The target is a PucR family transcriptional regulator from an unclassified Paenibacillus, possibly a single domain of it.

Target sequence: MSIRQPAEDLNAFMAEVFEPLQPAKGQTGGLEETLMTYMACGGSAVQAAAALHIHINTLYQRIHKIEEILGMSLSNQEHLLHLQLVCYLKQTYRSS

Starting binder sequence: SKKLRKKLRKIFNKLKKLNKKIAKAKNEGVSVKTLEKELKELEAIYEYLKKLEKEVKSKFLKKAIEALMAMAEHMISKLRSLIAKRKAKEKAQ

Folding the sequences together gives this model.
Amino acid sequence: MSIRQPAEDLNAFMAEVFEPLQPAKGQTGGLEETLMTYMACGGSAVQAAAALHIHINTLYQRIHKIEEILGMSLSNQEHLLHLQLVCYLKQTYRSS
Amino acid sequence: SKKLRKKLRKIFNKLKKLNKKIAKAKNEGVSVKTLEKELKELEAIYEYLKKLEKEVKSKFLKKAIEALMAMAEHMISKLRSLIAKRKAKEKAQ
């Protein structure tokens, strides 16, 4: 019987989503923070933009960039479930 | 499918509730019997997810199942540790 190492498995799921969102040389940062805030606001762009202290147009541009980088759509309910779960794990794992 | 996605969302919500109960139990006097009941529930969820994983065709739903299984395993490990501490404390008295 093989038992996975839970902490290592959780890190892999988080890294799959958040490593591609890290700023490259010359790239705008803040995509990870935007995704985490968006999910914490229940998918409300208005609430997320307010919490980030940015214009809603900037939020939509960042969301579109996140979707492009990850090859996902937040209007796709399967993609949304996966991202909600990974964001929950990142927030929950860090706070322990 | 839509049915599987909704099942997984319900499981996610249940795991979130259980995670809150485990966190509260570290600071409160929850009985070993109650903790063992919650552990059995977590183990059943893990086994159910394992069965669902074999049937799923969607790549993203499969990833969600694997993440939920990892979450459940982490919670099981935490809960087993808490139960062991409570049992040891009761014996030391």
């Amino acid at each position: 019987m093989s038992i996975r190492q839970p902490a290592e498995d959780l890190n892999a799921f988080m890294a799959e989503v958040f490593e591609p969102l890290q700023p490259a040389k010359g790239q705008t940062g803040g995509l990870e923070e935007t995704l985490m805030t968006y999910m914490a606001c229940g998918g409300s762009a208005v609430q997320a933009a307010a919490a980030l202290h940015i214009h809603i147009n900037t939020l939509y541009q960042r969301i579109h960039k996140i979707e492009e980088i990850l090859g996902m759509s937040l209007s796709n309910q399967e993609h949304l479930l996966h991202l909600q779960l990974v964001c929950y794990l990142k927030q929950t794992y860090r706070s322990s | 499918s839509k049915k599987l996605r909704k099942k997984l969302r319900k499981i996610f919500n249940k795991l979130k509730k259980l995670n809150k109960k485990i966190a509260k139990a570290k600071n409160e006097g929850v009985s070993v019997k109650t903790l063992e009941k919650e552990l059995k529930e977590l183990e059943a969820i893990y086994e159910y997810l394992k069965k669902l994983e074999k049937e799923v065709k969607s790549k993203f739903l499969k990833k969600a199942i694997e993440a939920l299984m990892a979450m459940a395993e982490h919670m099981i490990s935490k809960l087993r540790s808490l139960i062991a501490k409570r049992k040891a404390k009761e014996k030391a008295q």

All structures here are models, and every effect on binding is a computed estimate that no experiment has checked.

## Design 1: L61F+M71Y

Both swaps put aromatic rings on the binder's third helix, where L61 rests against target E78 and M71 against target Y88 and L89. Predicted binding is far weaker than for the starting binder, which remains the running best. The model cannot place this variant reliably. Either rigid ring may be too bulky for its site, but their effects cannot be separated.

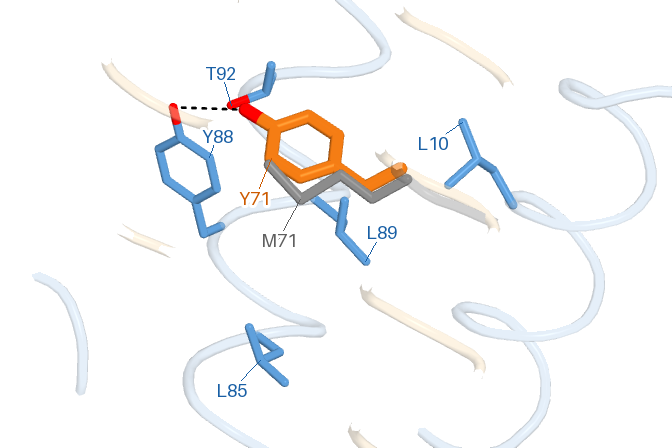
Binder swap M71Y near target L85, Y88 and L89, with the old side chain gray, the new one orange and target residues blue. These views use one predicted model apiece and draw its polar contacts as dashes; some don't hold up in repeat predictions, and the text doesn't count them.

## Design 2: E66K+E73K

Binder E66 touches target F13, while binder E73 lies against target P6, close to the similarly charged D9. Reversing both charges leaves predicted binding about the same, and neither swap is kept. K66 still meets F13, and K73 only grazes P6 and D9. Removing the apparent repulsion seems to buy little.

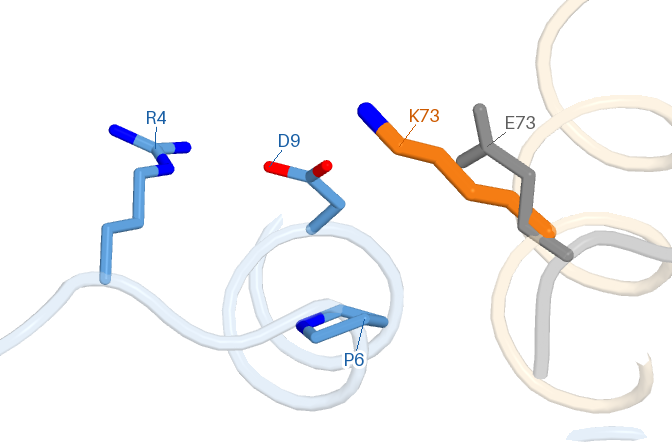
Binder swap E73K beside target R4, P6 and D9.

## Design 3: A67F

Binder A67, on the third helix, sets its methyl group against target F13 and L85. Phenylalanine here is predicted to destabilize the complex severely and is dropped. The ring keeps those neighbors and also reaches target H82, V86 and L89. More contact need not mean a better fit: the ring probably crowds a spot where the helices approach closely.

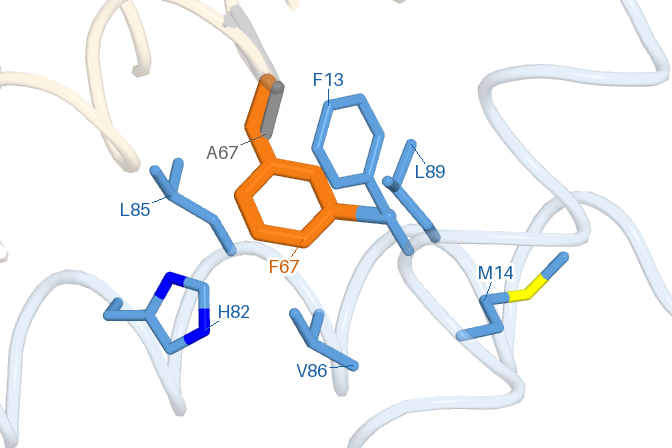
Binder swap A67F among target F13, H82, L85, V86 and L89.

## Design 4: E73S

This swap replaces binder E73, next to target P6 and D9, with a small neutral residue. The design ties with the running best in silico and is set aside. Serine still touches P6, and the result again suggests that the charge near D9 costs little.

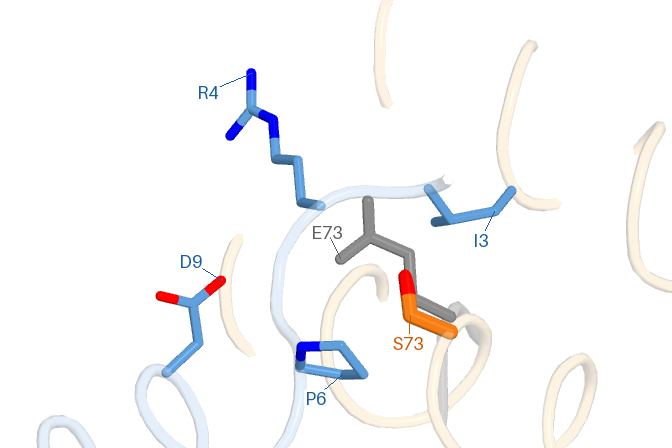
Binder swap E73S near target P6 and D9.

## Design 5: K63L

Binder K63 forms a salt bridge with target E16 and leans on target H82. With leucine, predicted binding is essentially unchanged, so lysine stays. L63 keeps the H82 contact without the bridge. The ion pair appears dispensable, perhaps because water competes for both charges.

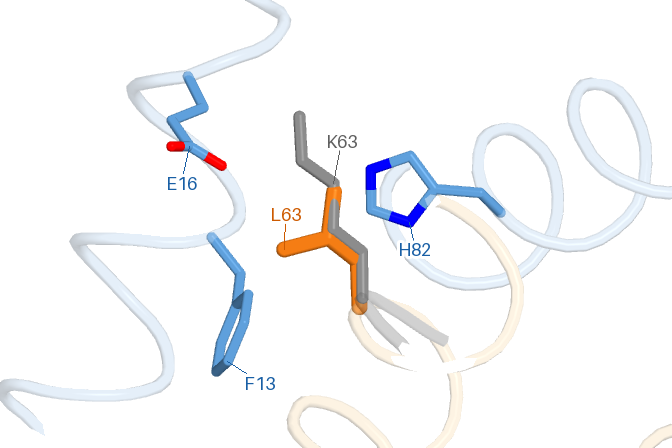
Binder swap K63L with target F13, E16 and H82.

## Design 6: R9L+F60Y

R9, on the binder's first helix, hydrogen-bonds to target Q84. F60, on its third, sits against target M72, E78 and H79. The pair neither stabilizes nor destabilizes the modeled complex appreciably and is not kept. L9 trades the hydrogen bond for contact with target L81. Y60 has the same neighbors as before, so its hydroxyl seems to add little.

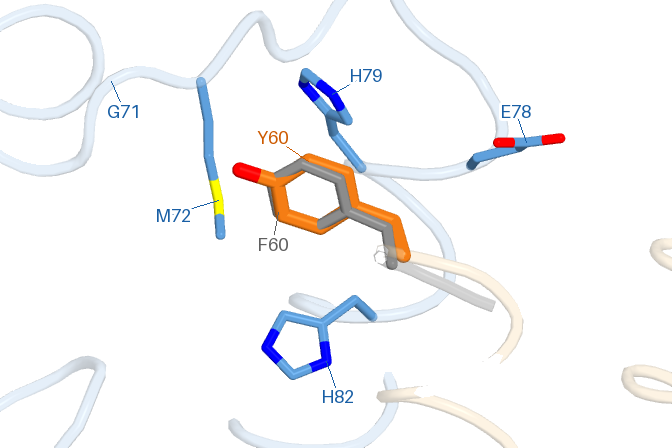
Binder swap F60Y beside target M72, E78, H79 and H82.

## Design 7: A64V

Binder A64, on the third helix, only just reaches target L81, H82 and L85. Valine outperforms it in silico, and this design becomes the running best. V64 sits firmly against L81 and H82, and binder R9 now touches L81 too. The added methyl groups likely fill space that alanine leaves empty. Because the swap comes alone, the gain can be assigned to it.

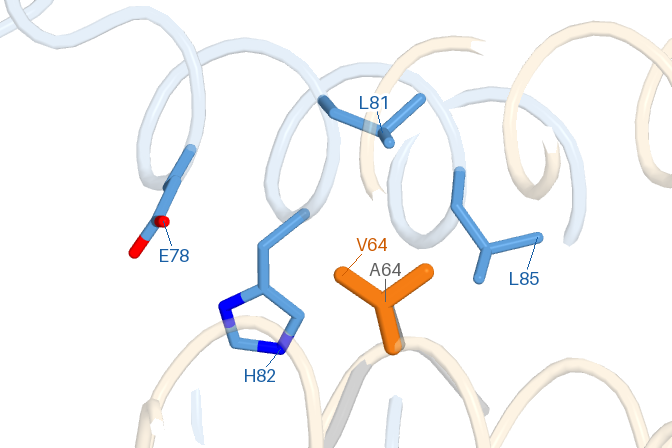
Binder swap A64V facing target L81, H82 and L85.

## Design 8: L61V+K63R

Binder L61 contacts target E78, and binder K63 meets target E16 and H82. Predicted binding holds level with the running best, and neither swap carries forward. The shorter V61 nearly loses E78, and the hydrogen bond from binder S58 to E78 disappears. R63 keeps the E16 bridge while touching target F13 instead of H82. These contacts may be minor, or the changes may offset each other.

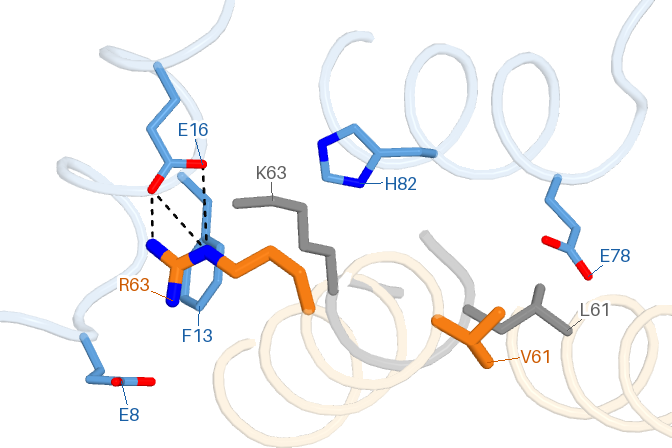
Binder swaps L61V and K63R with target F13, E16, E78 and H82.

## Design 9: R9I+E66Q+A70T

Binder R9 touches target L81 and hydrogen-bonds to Q84, while binder E66 and A70 both meet target F13. The combination underperforms in silico and is discarded. I9 keeps only L81, Q66 drifts off the target, and T70 contacts target L10 instead of F13.

Elsewhere, binder A67 loses target L85, M71 loses target L89, and N19 loses a hydrogen bond to target Y93. The branched threonine may push the third helix out of place, although it is not tested alone.

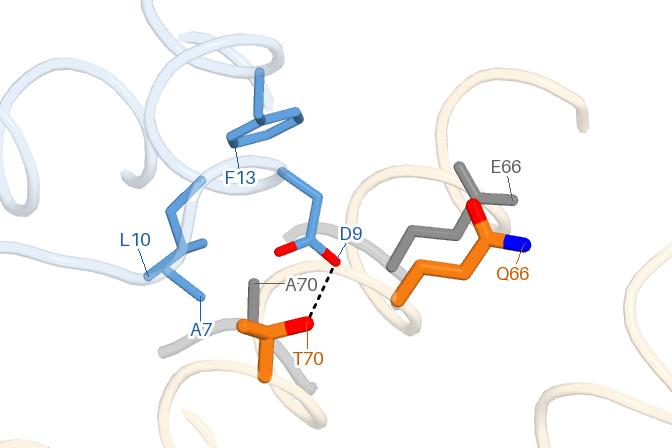
Binder swaps A70T and E66Q near target D9, L10 and F13.

## Design 10: R9H+F60Y+R80H

In the running best, binder R9 meets target L81 and Q84, F60 meets target M72 and H79, and R80 has no lasting partner on the target. The swaps make no clear difference to predicted binding and are left behind. H9 retains L81, Y60 retains both neighbors, and H80 stays out of contact. Once more the Q84 hydrogen bond looks optional.

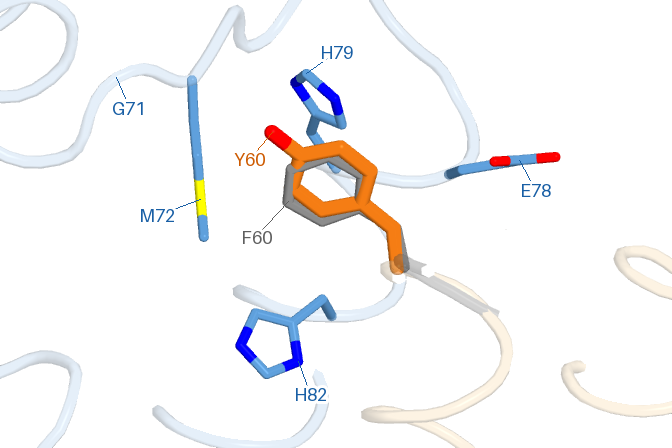
Binder swap F60Y with target M72, H79 and H82.

## Design 11: F60L+E73K+S77F

Binder F60 lies against target M72 and H79, E73 is near target D9, and S77 makes no persistent contact. In silico the result is a draw, so the running best stands. L60 gives up M72 and touches target E78, H79 and H82. K73 only brushes target S2, and F77 reaches target P6. Position 60 apparently tolerates losing its ring, at least alongside these swaps.

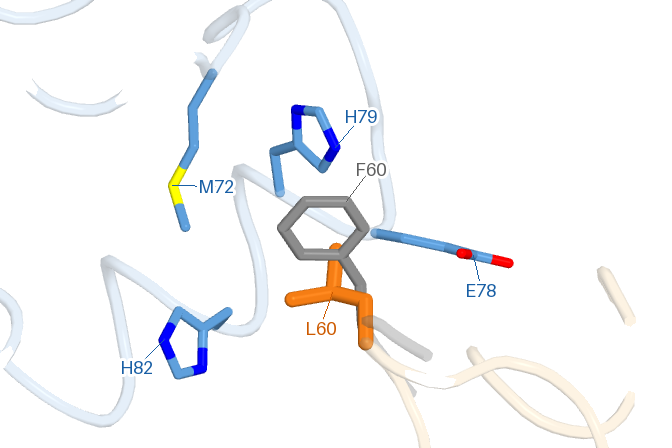
Binder swap F60L among target M72, E78, H79 and H82.

## Design 12: K63R+A70F

Binder K63 engages target E16 and H82, and binder A70 rests on target F13. Predicted binding is weaker, and the pair is rejected. R63 keeps its partners and adds F13, but F70 contacts target L10 instead of F13, and binder E66 also loses F13. K63R is tolerated in design 8, so bulk at 70 is the likelier cause. Threonine shows the same shift toward L10.

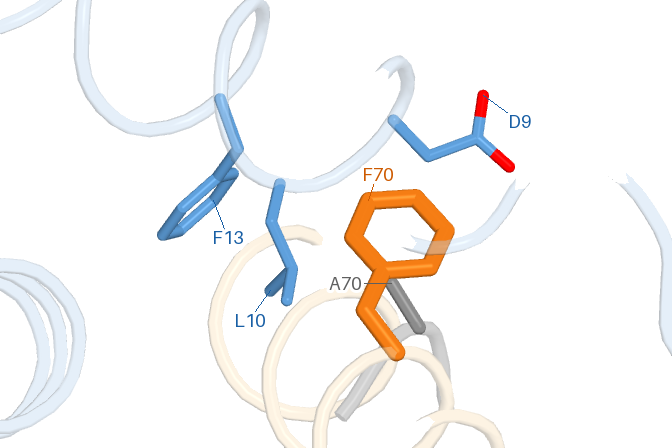
Binder swap A70F beside target D9, L10 and F13.

## Design 13: H74F+R80M

Binder H74, on the third helix, sits among target P6, A7, L10 and Y93, while binder R80 stays clear of the target. The predicted stability of the complex hardly moves, and neither swap is adopted. F74 has the same neighbors, and M80 gains none. This largely nonpolar patch does not seem to need histidine's nitrogens.

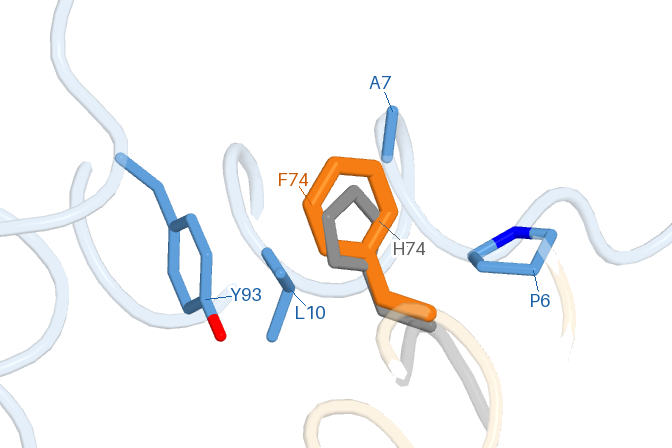
Binder swap H74F among target P6, A7, L10 and Y93.

## Design 14: L8D+F12R+A70L

On the binder's first helix, L8 skims target L81, and F12 lies across target Q84, L85 and Y88. On the third, A70 meets target F13. This design underperforms badly in silico and is abandoned, with no trustworthy bound arrangement to inspect. Placing charges against a hydrophobic surface is probably costly, and leucine may crowd position 70. The blame cannot be apportioned.

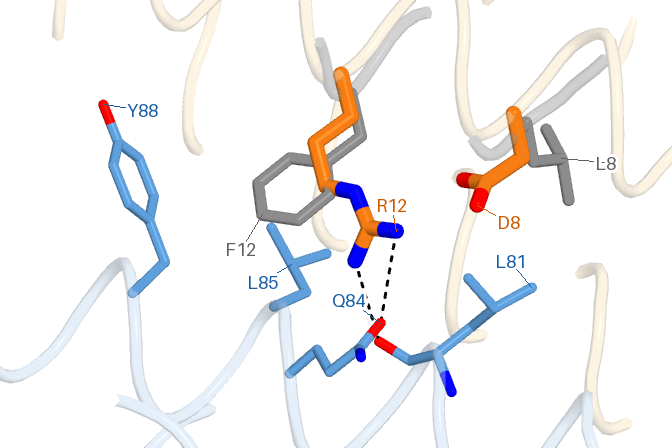
Binder swaps F12R and L8D facing target L81, Q84, L85 and Y88.

## Design 15: F60H+K63R

Binder F60 contacts target M72 and H79, and binder K63 contacts target E16 and H82. Together the swaps are predicted to stabilize the complex, and both join A64V in the running best. H60 keeps the old contacts and adds hydrogen bonds to H79 and H82. R63 retains its partners and reaches target F13, while binder V64 gains target L85.

Unlike phenylalanine, tyrosine or leucine, histidine has ring nitrogens that can pair with the target's histidines. That is a plausible source of the gain, though arginine may contribute.

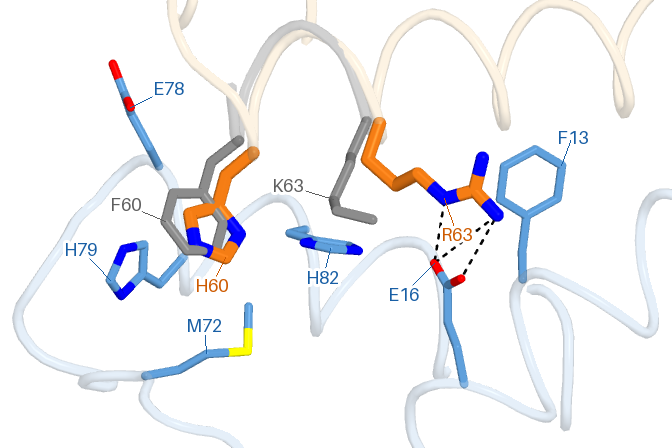
Binder swaps F60H and K63R with target F13, E16, M72, H79 and H82.

## Design 16: Y46H+M71H+H74I

Y46, on the binder's second helix, makes no sustained target contact. Binder M71 touches target Y88 and L89, and H74 touches target P6, L10 and Y93. Predicted binding is stronger, and all three swaps enter the running best. H71 keeps methionine's neighbors and both touches and hydrogen-bonds to Y93. I74 adds target A7, while H46 remains out of contact.

Binder A70 and E73 gain target P6, although binder N19 loses hydrogen bonds to Y88 and Y93, and E66 loses target F13. A compact polar ring at 71 and a branched hydrophobe at 74 may fit this end of the site better, but no swap is isolated.

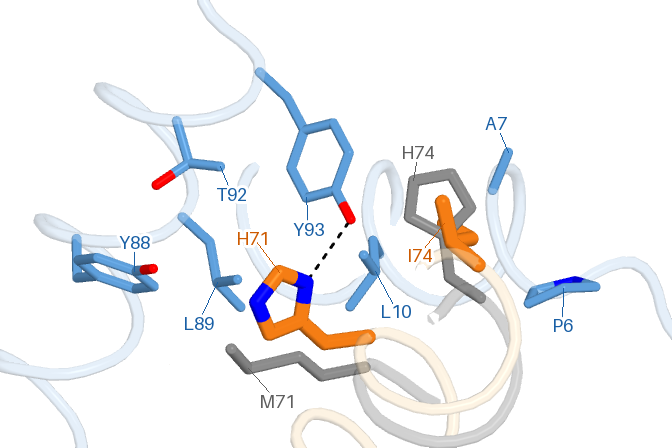
Binder swaps M71H and H74I among target P6, A7, L10, Y88, L89 and Y93.

## Design 17: I11A+L49A+E73L

Binder I11 and L49 do not engage the target, whereas E73 now touches target P6 and forms a salt bridge with target R4. The design performs on a par with the running best in silico and is not retained. Neither alanine makes contact, L73 keeps only P6, and binder N19 regains its hydrogen bond to target Y88. The R4 bridge appears expendable.

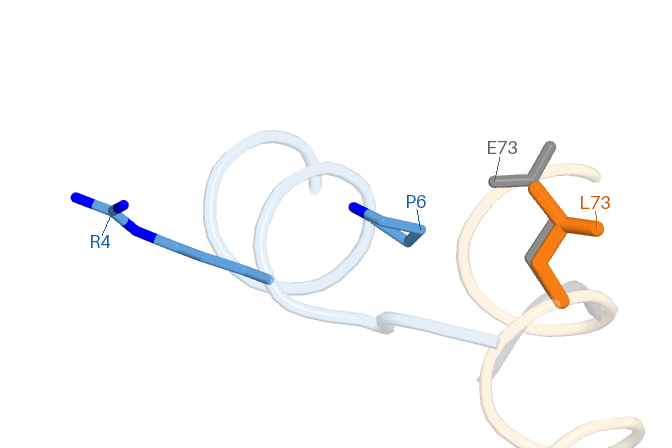
Binder swap E73L beside target R4 and P6.

## Design 18: F12W+N19H+S58R

Binder F12 covers target Q84, L85 and Y88, and N19 lightly touches target Y88 and T92. S58, in a binder loop, hydrogen-bonds to target E78. Predicted binding stays much as it is, and the swaps are passed over. W12 extends to target L81, H19 rests on T92, and R58 forms a salt bridge with E78. The contacts do not explain the lack of gain, but position 12 seems to have room for a larger aromatic.

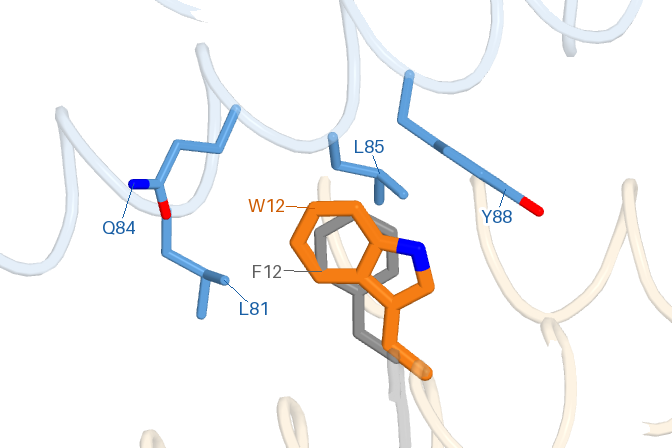
Binder swap F12W against target L81, Q84, L85 and Y88.

## Design 19: R63K

This swap restores lysine where binder R63 touches target F13 and H82 and pairs with E16. It has no clear effect on predicted binding, so arginine stays. K63 keeps all those partners. With H60 present in both versions, the tie points to F60H as the main source of the gain in design 15.

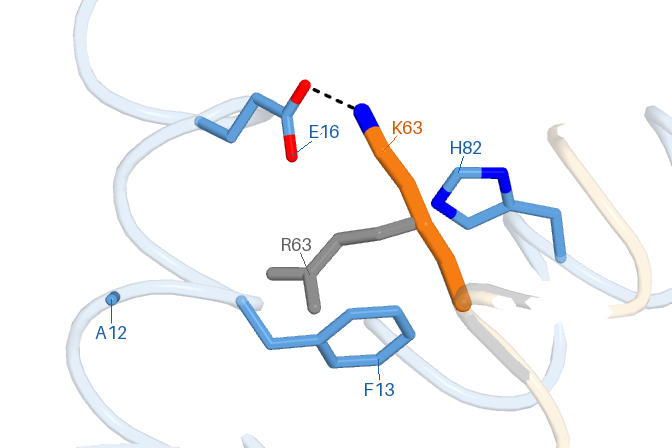
Binder swap R63K near target F13, E16 and H82.

## The best design and what the target wants

Design 16 is the overall best. It carries Y46H+F60H+K63R+A64V+M71H+H74I and is predicted to bind far more strongly than the starting binder, with a confidently modeled interface.

Final binder sequence: SKKLRKKLRKIFNKLKKLNKKIAKAKNEGVSVKTLEKELKELEAIHEYLKKLEKEVKSKHLKRVIEALMAHAEIMISKLRSLIAKRKAKEKAQ

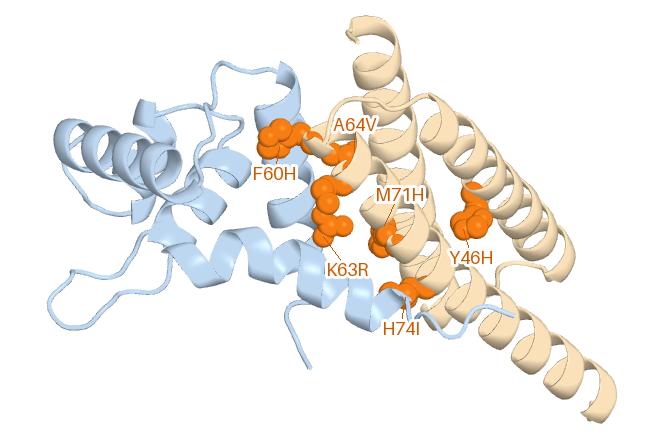
The whole final complex, with the target pale blue, the binder pale orange and side chains that differ from the start as orange spheres.

The predictions favor a close fit along the binder's third helix. Position 64 suits a modest hydrophobe, valine, against target L81, H82 and L85, beside binder L68 on L85. Position 60 suits histidine, which hydrogen-bonds to target H79 and H82. Binder H71, bonded to target Y93, and I74, on the patch around target P6 and L10, are favored as part of a combined change. On the first helix, an aromatic at 12 covers target L85 and Y88.

The models favor keeping alanine at binder positions 67 and 70. Phenylalanine at 67 is strongly disfavored, and every design that enlarges 70 underperforms, though always with other swaps present. The combinations L61F+M71Y and L8D+F12R+A70L are also best avoided. Binder positions 9, 63 and 73 are permissive, and their hydrogen bonds and salt bridges appear to matter less to predicted binding than side chains sized to fit the target's hydrophobic surface.